# An antibody Fv against a plasmid stabilization protein

The surface this antibody covers is built from strands, helices and short loops, and mixes charged side chains with hydrophobic patches. It belongs to a plasmid stabilization protein from the Parcubacteria group.

Target sequence: MRVDYHSNFKKQFKKLPKSIQDKFYLRLKVFLDNPFASELNNHALKGRYRECRSINVTGDMRTVYSMKEGKDIIVFLLIGSHSELYG

Starting Fv: VH: QVQLVQSGAEVKKPGSSVKVSCKASGYTFTLDGISWVRQAPGQGLEYLGIIYVFRGNTNYNEKFKGRVTITADKSTSTAYMELSSLRSEDTAVYYCARLFTFPLPGEDDREVWGQGTMVTVSS VL: DVVMTQSPLSLPVTLGQPASISCRSSQSLQSDEKTSRLYWFQQRPGQSPRRLIYEASNRDSGVPDRFSGSGSGTDFTLKISRVEAEDVGVYYCMQSVSVIPTFGQGTKLEIK

All structures and binding effects here come from computation, not experiment. Antibody residues are marked HC (heavy chain) or LC (light chain), unmarked residues are the target's, and numbering is sequential along each chain. Each mutant is compared with the parent, the best design up to that point.

## The heavy-chain loops and the LC Asp32 contact

Mutant 1. HC Leu31, in CDR-H1, rests against Lys29. What does HC Leu31 to Asp do?

Result: Predicted affinity increases, and this mutant becomes the parent. The aspartate forms a salt bridge with Lys29 and a hydrogen bond to Tyr25, so matching the lysine's charge probably helps. Elsewhere, HC Pro105 gains contact with Tyr5 and Phe9, while HC Phe100 loosens from Arg2.

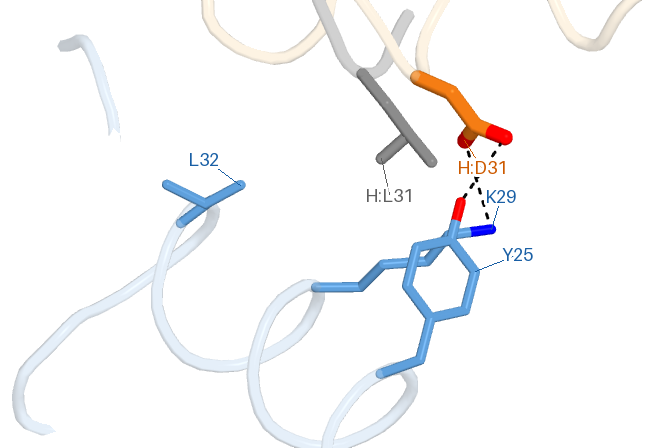
HC Leu31 to Asp near Tyr25, Lys29 and Leu32, with the old side chain gray, the new one orange and target residues blue. In every panel, a dashed line is a polar contact in that particular model; the discussion ignores those that don't recur across predictions.

Mutant 2. HC Pro103 in CDR-H3 grazes Tyr5, while LC Asp32 in CDR-L1 lies against His6 and hydrogen-bonds to the side chain and backbone of Ser7. What follows from HC Pro103 to Trp with LC Asp32 to His?

Result: The mutant performs about like the parent in silico and is not kept. The tryptophan meets Tyr25, and the histidine trades the Ser7 bonds for a backbone hydrogen bond to His6 and contact with Lys68. Gains and losses may cancel.

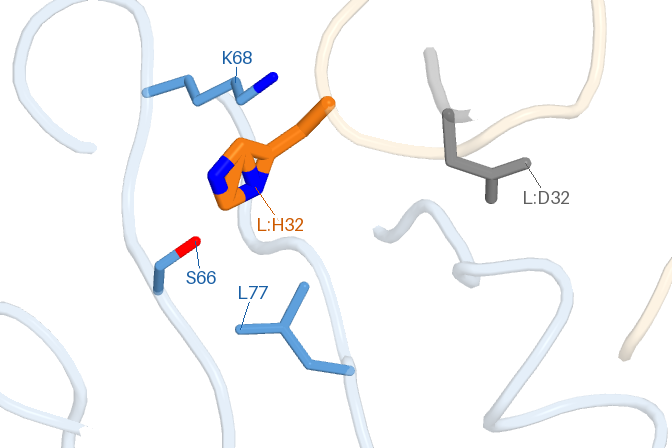
LC Asp32 to His near Ser66, Lys68 and Leu77, with the parent overlaid on the mutant's pose.

Mutant 3. HC Tyr52 in CDR-H2 covers Met1 and Arg2, and HC Phe100 in CDR-H3 just reaches Arg2. How does HC Tyr52 to Asp with HC Phe100 to Glu fare?

Result: It is far less likely to bind, by the model, and no reliable pose emerges. Acids might seem suited to an arginine, but the lost aromatic surface may matter more. Neither edit can be blamed separately.

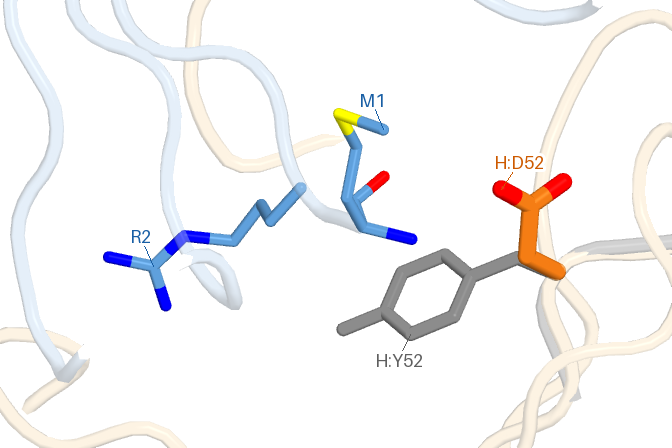
HC Tyr52 to Asp beside Met1 and Arg2, shown in the parent's pose.

Mutant 4. HC Arg55 in CDR-H2 lies along Leu32 and Asp33 and hydrogen-bonds to their backbone. What happens with HC Arg55 to Val?

Result: Predicted affinity decreases sharply, and the complex cannot be placed with confidence. Valine is short and has no side-chain hydrogen-bond donor, so it probably cannot hold this end of the helix.

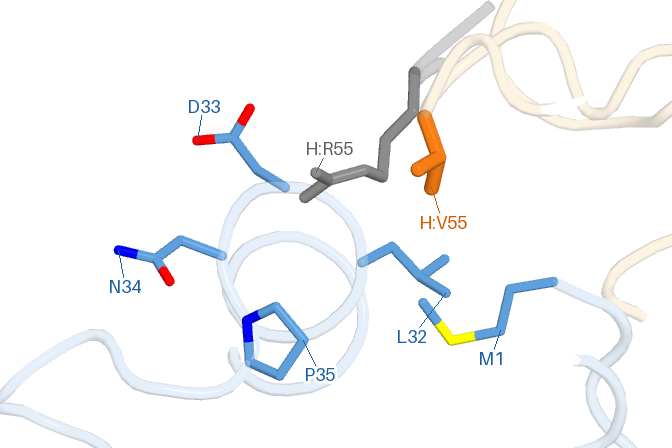
HC Arg55 to Val near Leu32, Asp33, Asn34 and Pro35.

## The CDR-H3 tip and CDR-L1

Mutant 5. HC Pro105 sits against the rings of Tyr5, Phe9 and Phe13. What is the effect of HC Pro105 to Leu?

Result: Predicted affinity hardly moves, so proline stays. The leucine lies against Tyr25 instead and adds a backbone hydrogen bond to it, while HC Asp31 loses its own Tyr25 bond. This looks like an even exchange.

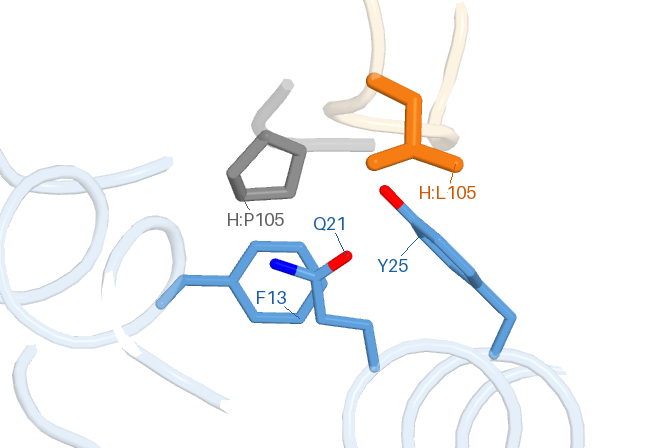
HC Pro105 to Leu near Phe13, Gln21 and Tyr25, with the parent overlaid on the mutant's pose.

Mutant 6. HC Leu104 leans on Tyr25. How does the polar edit HC Leu104 to Asn compare?

Result: By the model, the mutant is about as likely to bind, and the parent stands. Asparagine still touches Tyr25, which suggests that this contact does not require a hydrophobic side chain.

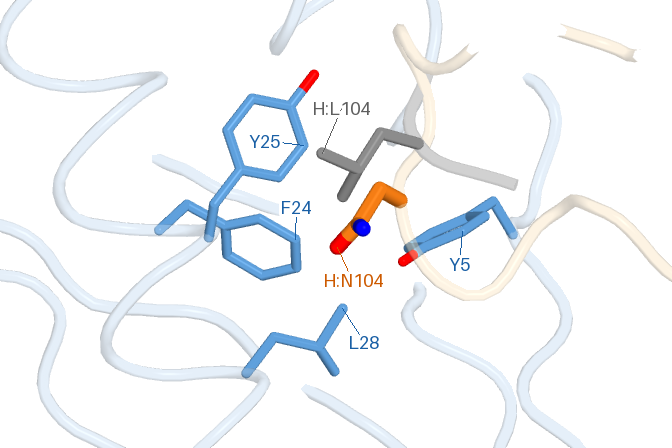
HC Leu104 to Asn among Tyr5, Phe24, Tyr25 and Leu28.

Mutant 7. LC Ser31 only brushes Lys68, while LC Asp32 holds His6 and Ser7. What comes of LC Ser31 to Glu with LC Asp32 to Thr?

Result: The pair is expected to reduce affinity greatly, and yields no dependable pose. An acid one position earlier apparently cannot replace the aspartate at Ser7, though either edit could be responsible.

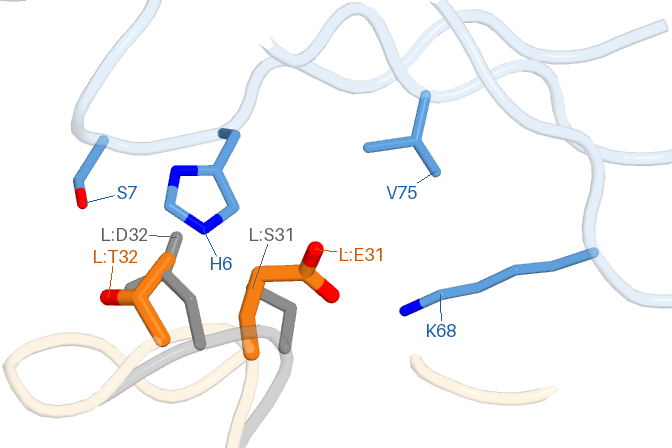
LC Ser31 to Glu and LC Asp32 to Thr near His6, Ser7 and Lys68, shown in the parent's pose.

Mutant 8. Back at the Tyr25 contact, what does the bulkier HC Leu104 to Trp do?

Result: It roughly matches the parent in silico and is not carried forward. The indole contacts Tyr25 as leucine does, so extra bulk seems to be tolerated without reward.

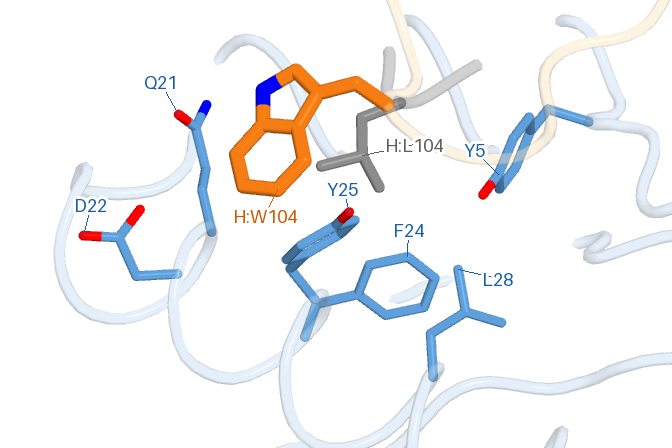
HC Leu104 to Trp near Gln21, Phe24, Tyr25 and Leu28.

Mutant 9. HC Leu104 touches Tyr25, and LC Asp32 bonds to Ser7. What if HC Leu104 to Ile is combined with LC Asp32 to Ile?

Result: The mutant underperforms by a wide margin in silico, with no trustworthy pose. Since HC position 104 accepts quite different residues, the likelier cause is the light-chain isoleucine, whose side chain cannot hydrogen-bond to Ser7.

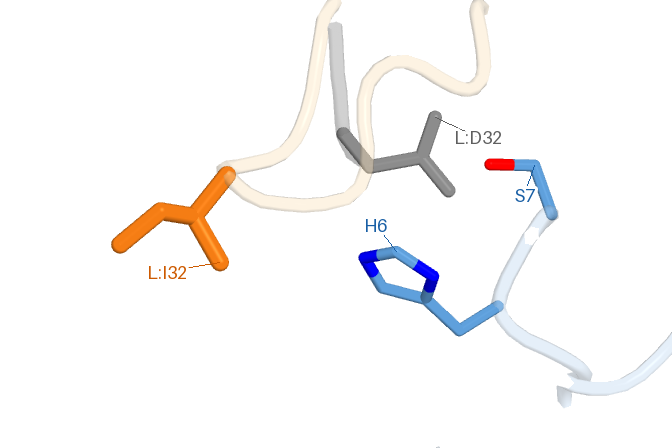
LC Asp32 to Ile beside His6 and Ser7, shown in the parent's pose.

Mutant 10. What does LC Asp32 to His do alone, at the same His6 and Ser7 contact?

Result: Predicted affinity decreases steeply, and the pose is uncertain. This isolates the aspartate, whose carboxylate probably suits the hydroxyl and backbone donors of Ser7. The same edit has little net effect in mutant 2, so HC Trp103 appears to compensate there.

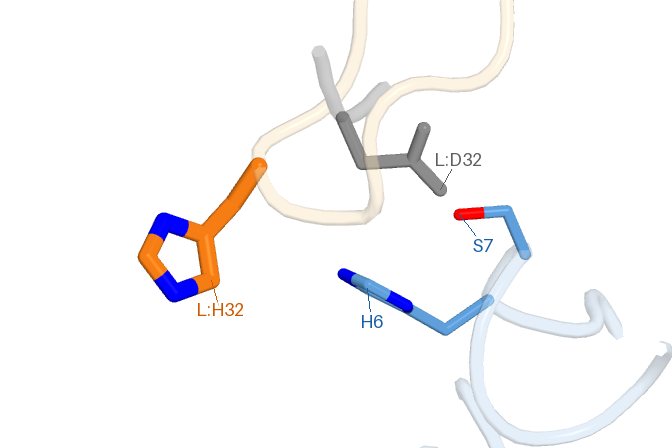
LC Asp32 to His beside His6 and Ser7, shown in the parent's pose.

## Along the target's N-terminal strand

Mutant 11. HC Tyr52 contacts Met1 and Arg2, and HC Leu104 contacts Tyr25. How does HC Tyr52 to Arg with HC Leu104 to Ile perform?

Result: It underperforms the parent in silico. Isoleucine keeps the Tyr25 contact, whereas the arginine loses Met1 and lies against Arg2. Reduced packing and neighbouring positive charges are plausible causes, though the edits are not separated.

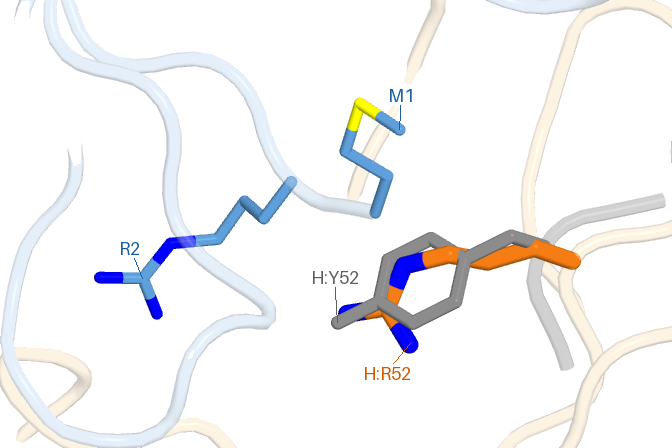
HC Tyr52 to Arg beside Met1 and Arg2.

Mutant 12. HC Pro103 makes only glancing contact with Tyr5, as LC Ser31 does with Lys68. What follows from HC Pro103 to Ser with LC Ser31 to Phe?

Result: The pair is expected to enhance affinity, and both edits enter the parent. The serine has no lasting target contact, but the phenylalanine spreads over Asp4, Tyr5, His6 and Val75. That added packing is a likely explanation, although removing proline may also help CDR-H3 settle.

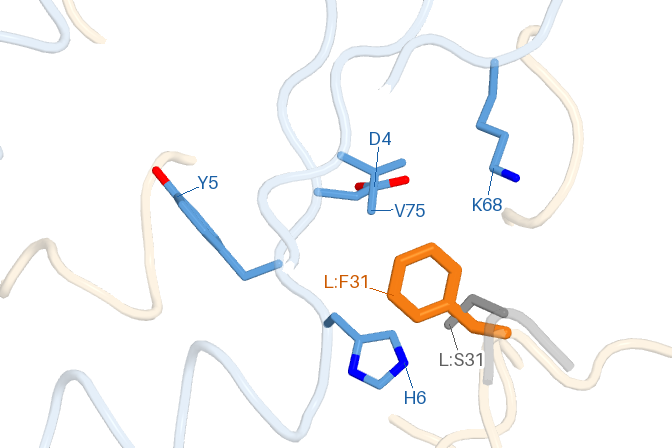
LC Ser31 to Phe near Asp4, Tyr5, His6 and Val75.

Mutant 13. LC Phe31 now covers that patch, and HC Tyr52 still covers Met1 and Arg2. What about HC Tyr52 to Leu with LC Phe31 to Trp?

Result: By the model, binding is much less likely. Leucine only skims Met1 and Leu32, and HC Asn57 loses its bond to Met1. Tryptophan contacts Lys68, Ile73 and Val75 instead. Both edits loosen coverage of the N-terminal strand, which may explain the drop.

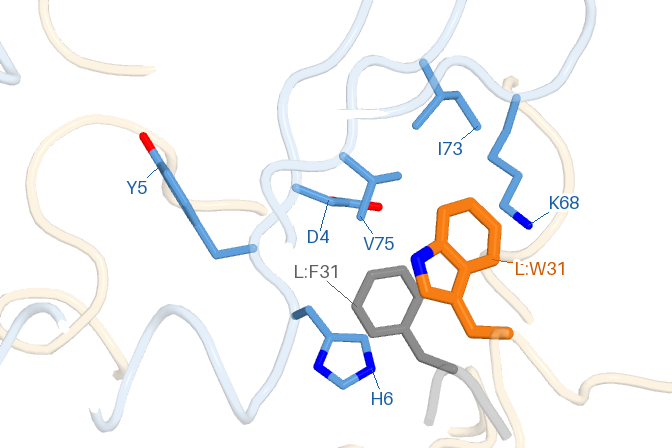
LC Phe31 to Trp near Asp4, His6, Lys68, Ile73 and Val75.

## Around the helix bearing Tyr25 and Lys29

Mutant 14. HC Glu107 in CDR-H3 has no consistent partner on the target. What does HC Glu107 to Asp change?

Result: Predicted affinity is essentially level, and glutamate stays. The shorter acid also finds no partner, which probably explains the indifference.

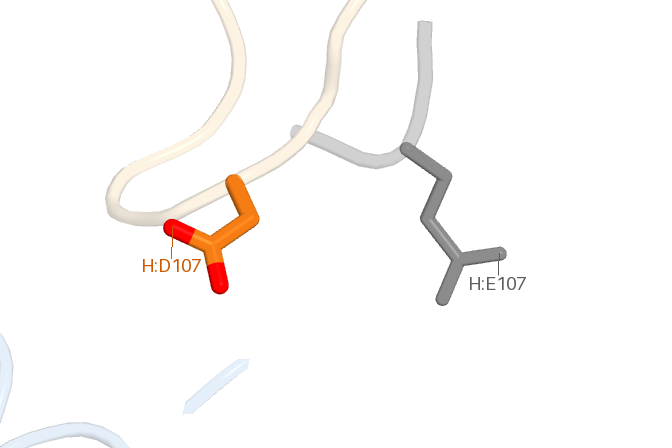
HC Glu107 to Asp, with the parent overlaid on the mutant's pose and no target residue near enough to draw.

Mutant 15. HC Asp31 forms a salt bridge with Lys29, and HC Phe54 in CDR-H2 rests on Lys29, Leu32 and Asp33. How does HC Asp31 to Leu with HC Phe54 to Leu fare?

Result: It outperforms the parent in silico and replaces it. HC Leu31 lies against Lys29, HC Leu54 keeps Leu32 and Asp33, and CDR-H3 gains contacts with Tyr25. Meanwhile HC Arg55 releases Leu32, and HC Asn57 its bond to Met1. Because aspartate is favored over leucine in mutant 1, the gain may come from HC Leu54 or from the combination; the contacts do not settle which.

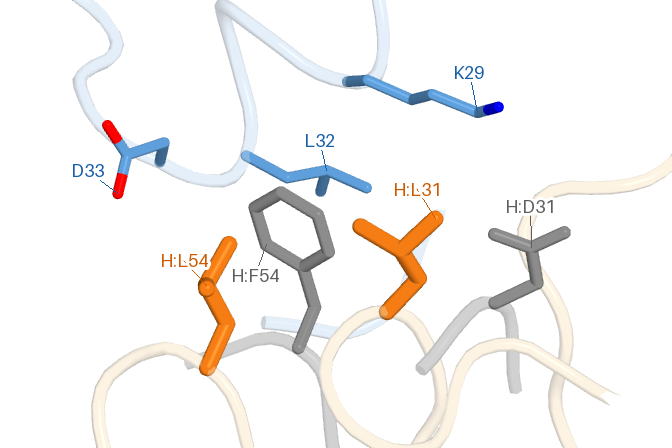
HC Asp31 to Leu and HC Phe54 to Leu beside Lys29, Leu32 and Asp33.

## The acidic sites Asp4, Asp33 and Asp72

Mutant 16. LC Arg37 in CDR-L1 forms a salt bridge with Asp4 but sits near the positive Arg2. What is the effect of LC Arg37 to Lys?

Result: Predicted affinity increases, and the edit is kept. Lysine retains the salt bridge without the close approach to Arg2, probably easing repulsion. HC Leu104 and HC Glu107 also gain contacts with Tyr25, while LC Phe31 loses His6.

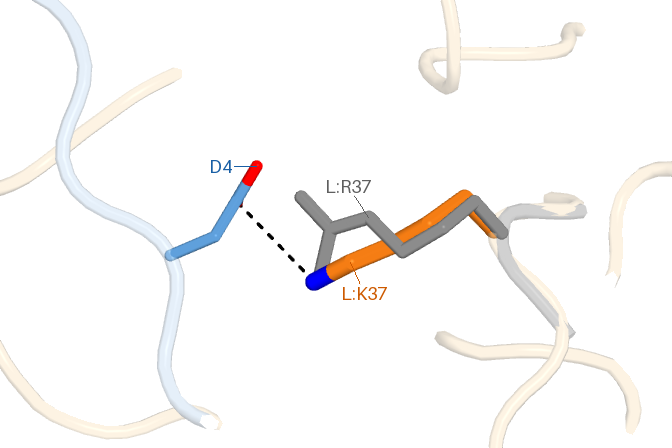
LC Arg37 to Lys beside Asp4.

Mutant 17. HC Arg55 hydrogen-bonds to the Asp33 backbone, and LC Val99 in CDR-L3 nestles against Glu69, Asp72 and Ile73. What comes of HC Arg55 to Asn with LC Val99 to Gln?

Result: These edits are expected to reduce affinity substantially. Asparagine bonds to the Leu32 backbone instead, glutamine touches only Asp72, and HC Asn59 loses its Asp72 bond. CDR-H3 also gives up some Tyr25 contact. Shorter reach at one site and poorer packing at the other may both contribute.

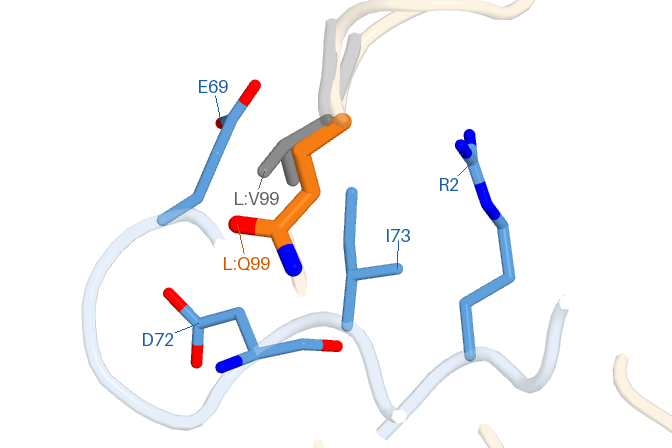
LC Val99 to Gln near Arg2, Glu69, Asp72 and Ile73.

## The whole interface

Mutant 16 is the best design overall and far outperforms the start in silico, with a confidently predicted interface. It carries HC Phe54 to Leu, HC Pro103 to Ser, LC Ser31 to Phe and LC Arg37 to Lys; HC position 31 is leucine again.

Its sequence: VH: QVQLVQSGAEVKKPGSSVKVSCKASGYTFTLDGISWVRQAPGQGLEYLGIIYVLRGNTNYNEKFKGRVTITADKSTSTAYMELSSLRSEDTAVYYCARLFTFSLPGEDDREVWGQGTMVTVSS VL: DVVMTQSPLSLPVTLGQPASISCRSSQSLQFDEKTSKLYWFQQRPGQSPRRLIYEASNRDSGVPDRFSGSGSGTDFTLKISRVEAEDVGVYYCMQSVSVIPTFGQGTKLEIK

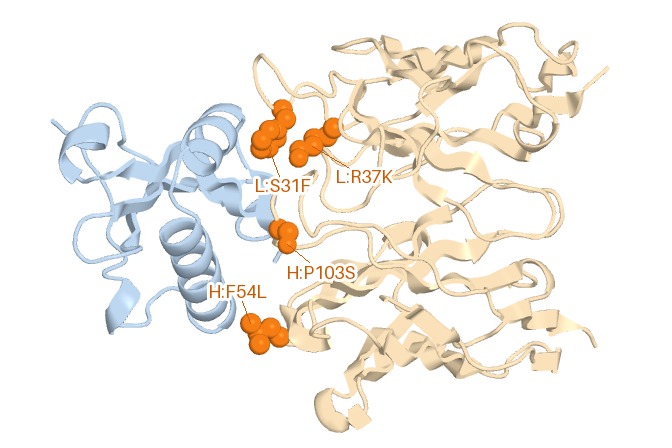
The final complex, with the target pale blue, the binder pale orange and side chains that differ from the start as orange spheres.

Along the target's N-terminal stretch, the predictions favor aspartate at LC 32 to hydrogen-bond with Ser7, and lysine at LC 37 to pair with Asp4 clear of Arg2. Paired edits also support tyrosine at HC 52 over Met1 and Arg2, phenylalanine at LC 31 over Asp4, Tyr5 and Val75, and a compact valine at LC 99 by Ile73.

On the helix, they favor the long hydrogen-bond donor HC Arg55 at the Asp33 backbone, with leucines at HC 31 and HC 54 taken together. CDR-H3 covers Tyr25 and the nearby aromatic residues. HC positions 104, 105 and 107 tolerate the single edits tried in earlier parents, although HC Leu104 is more extensively packed in the final design.

The changes to avoid, by the model, are replacing LC Asp32, shortening HC Arg55, and probably removing the ring at HC 52, even for a charge that looks complementary.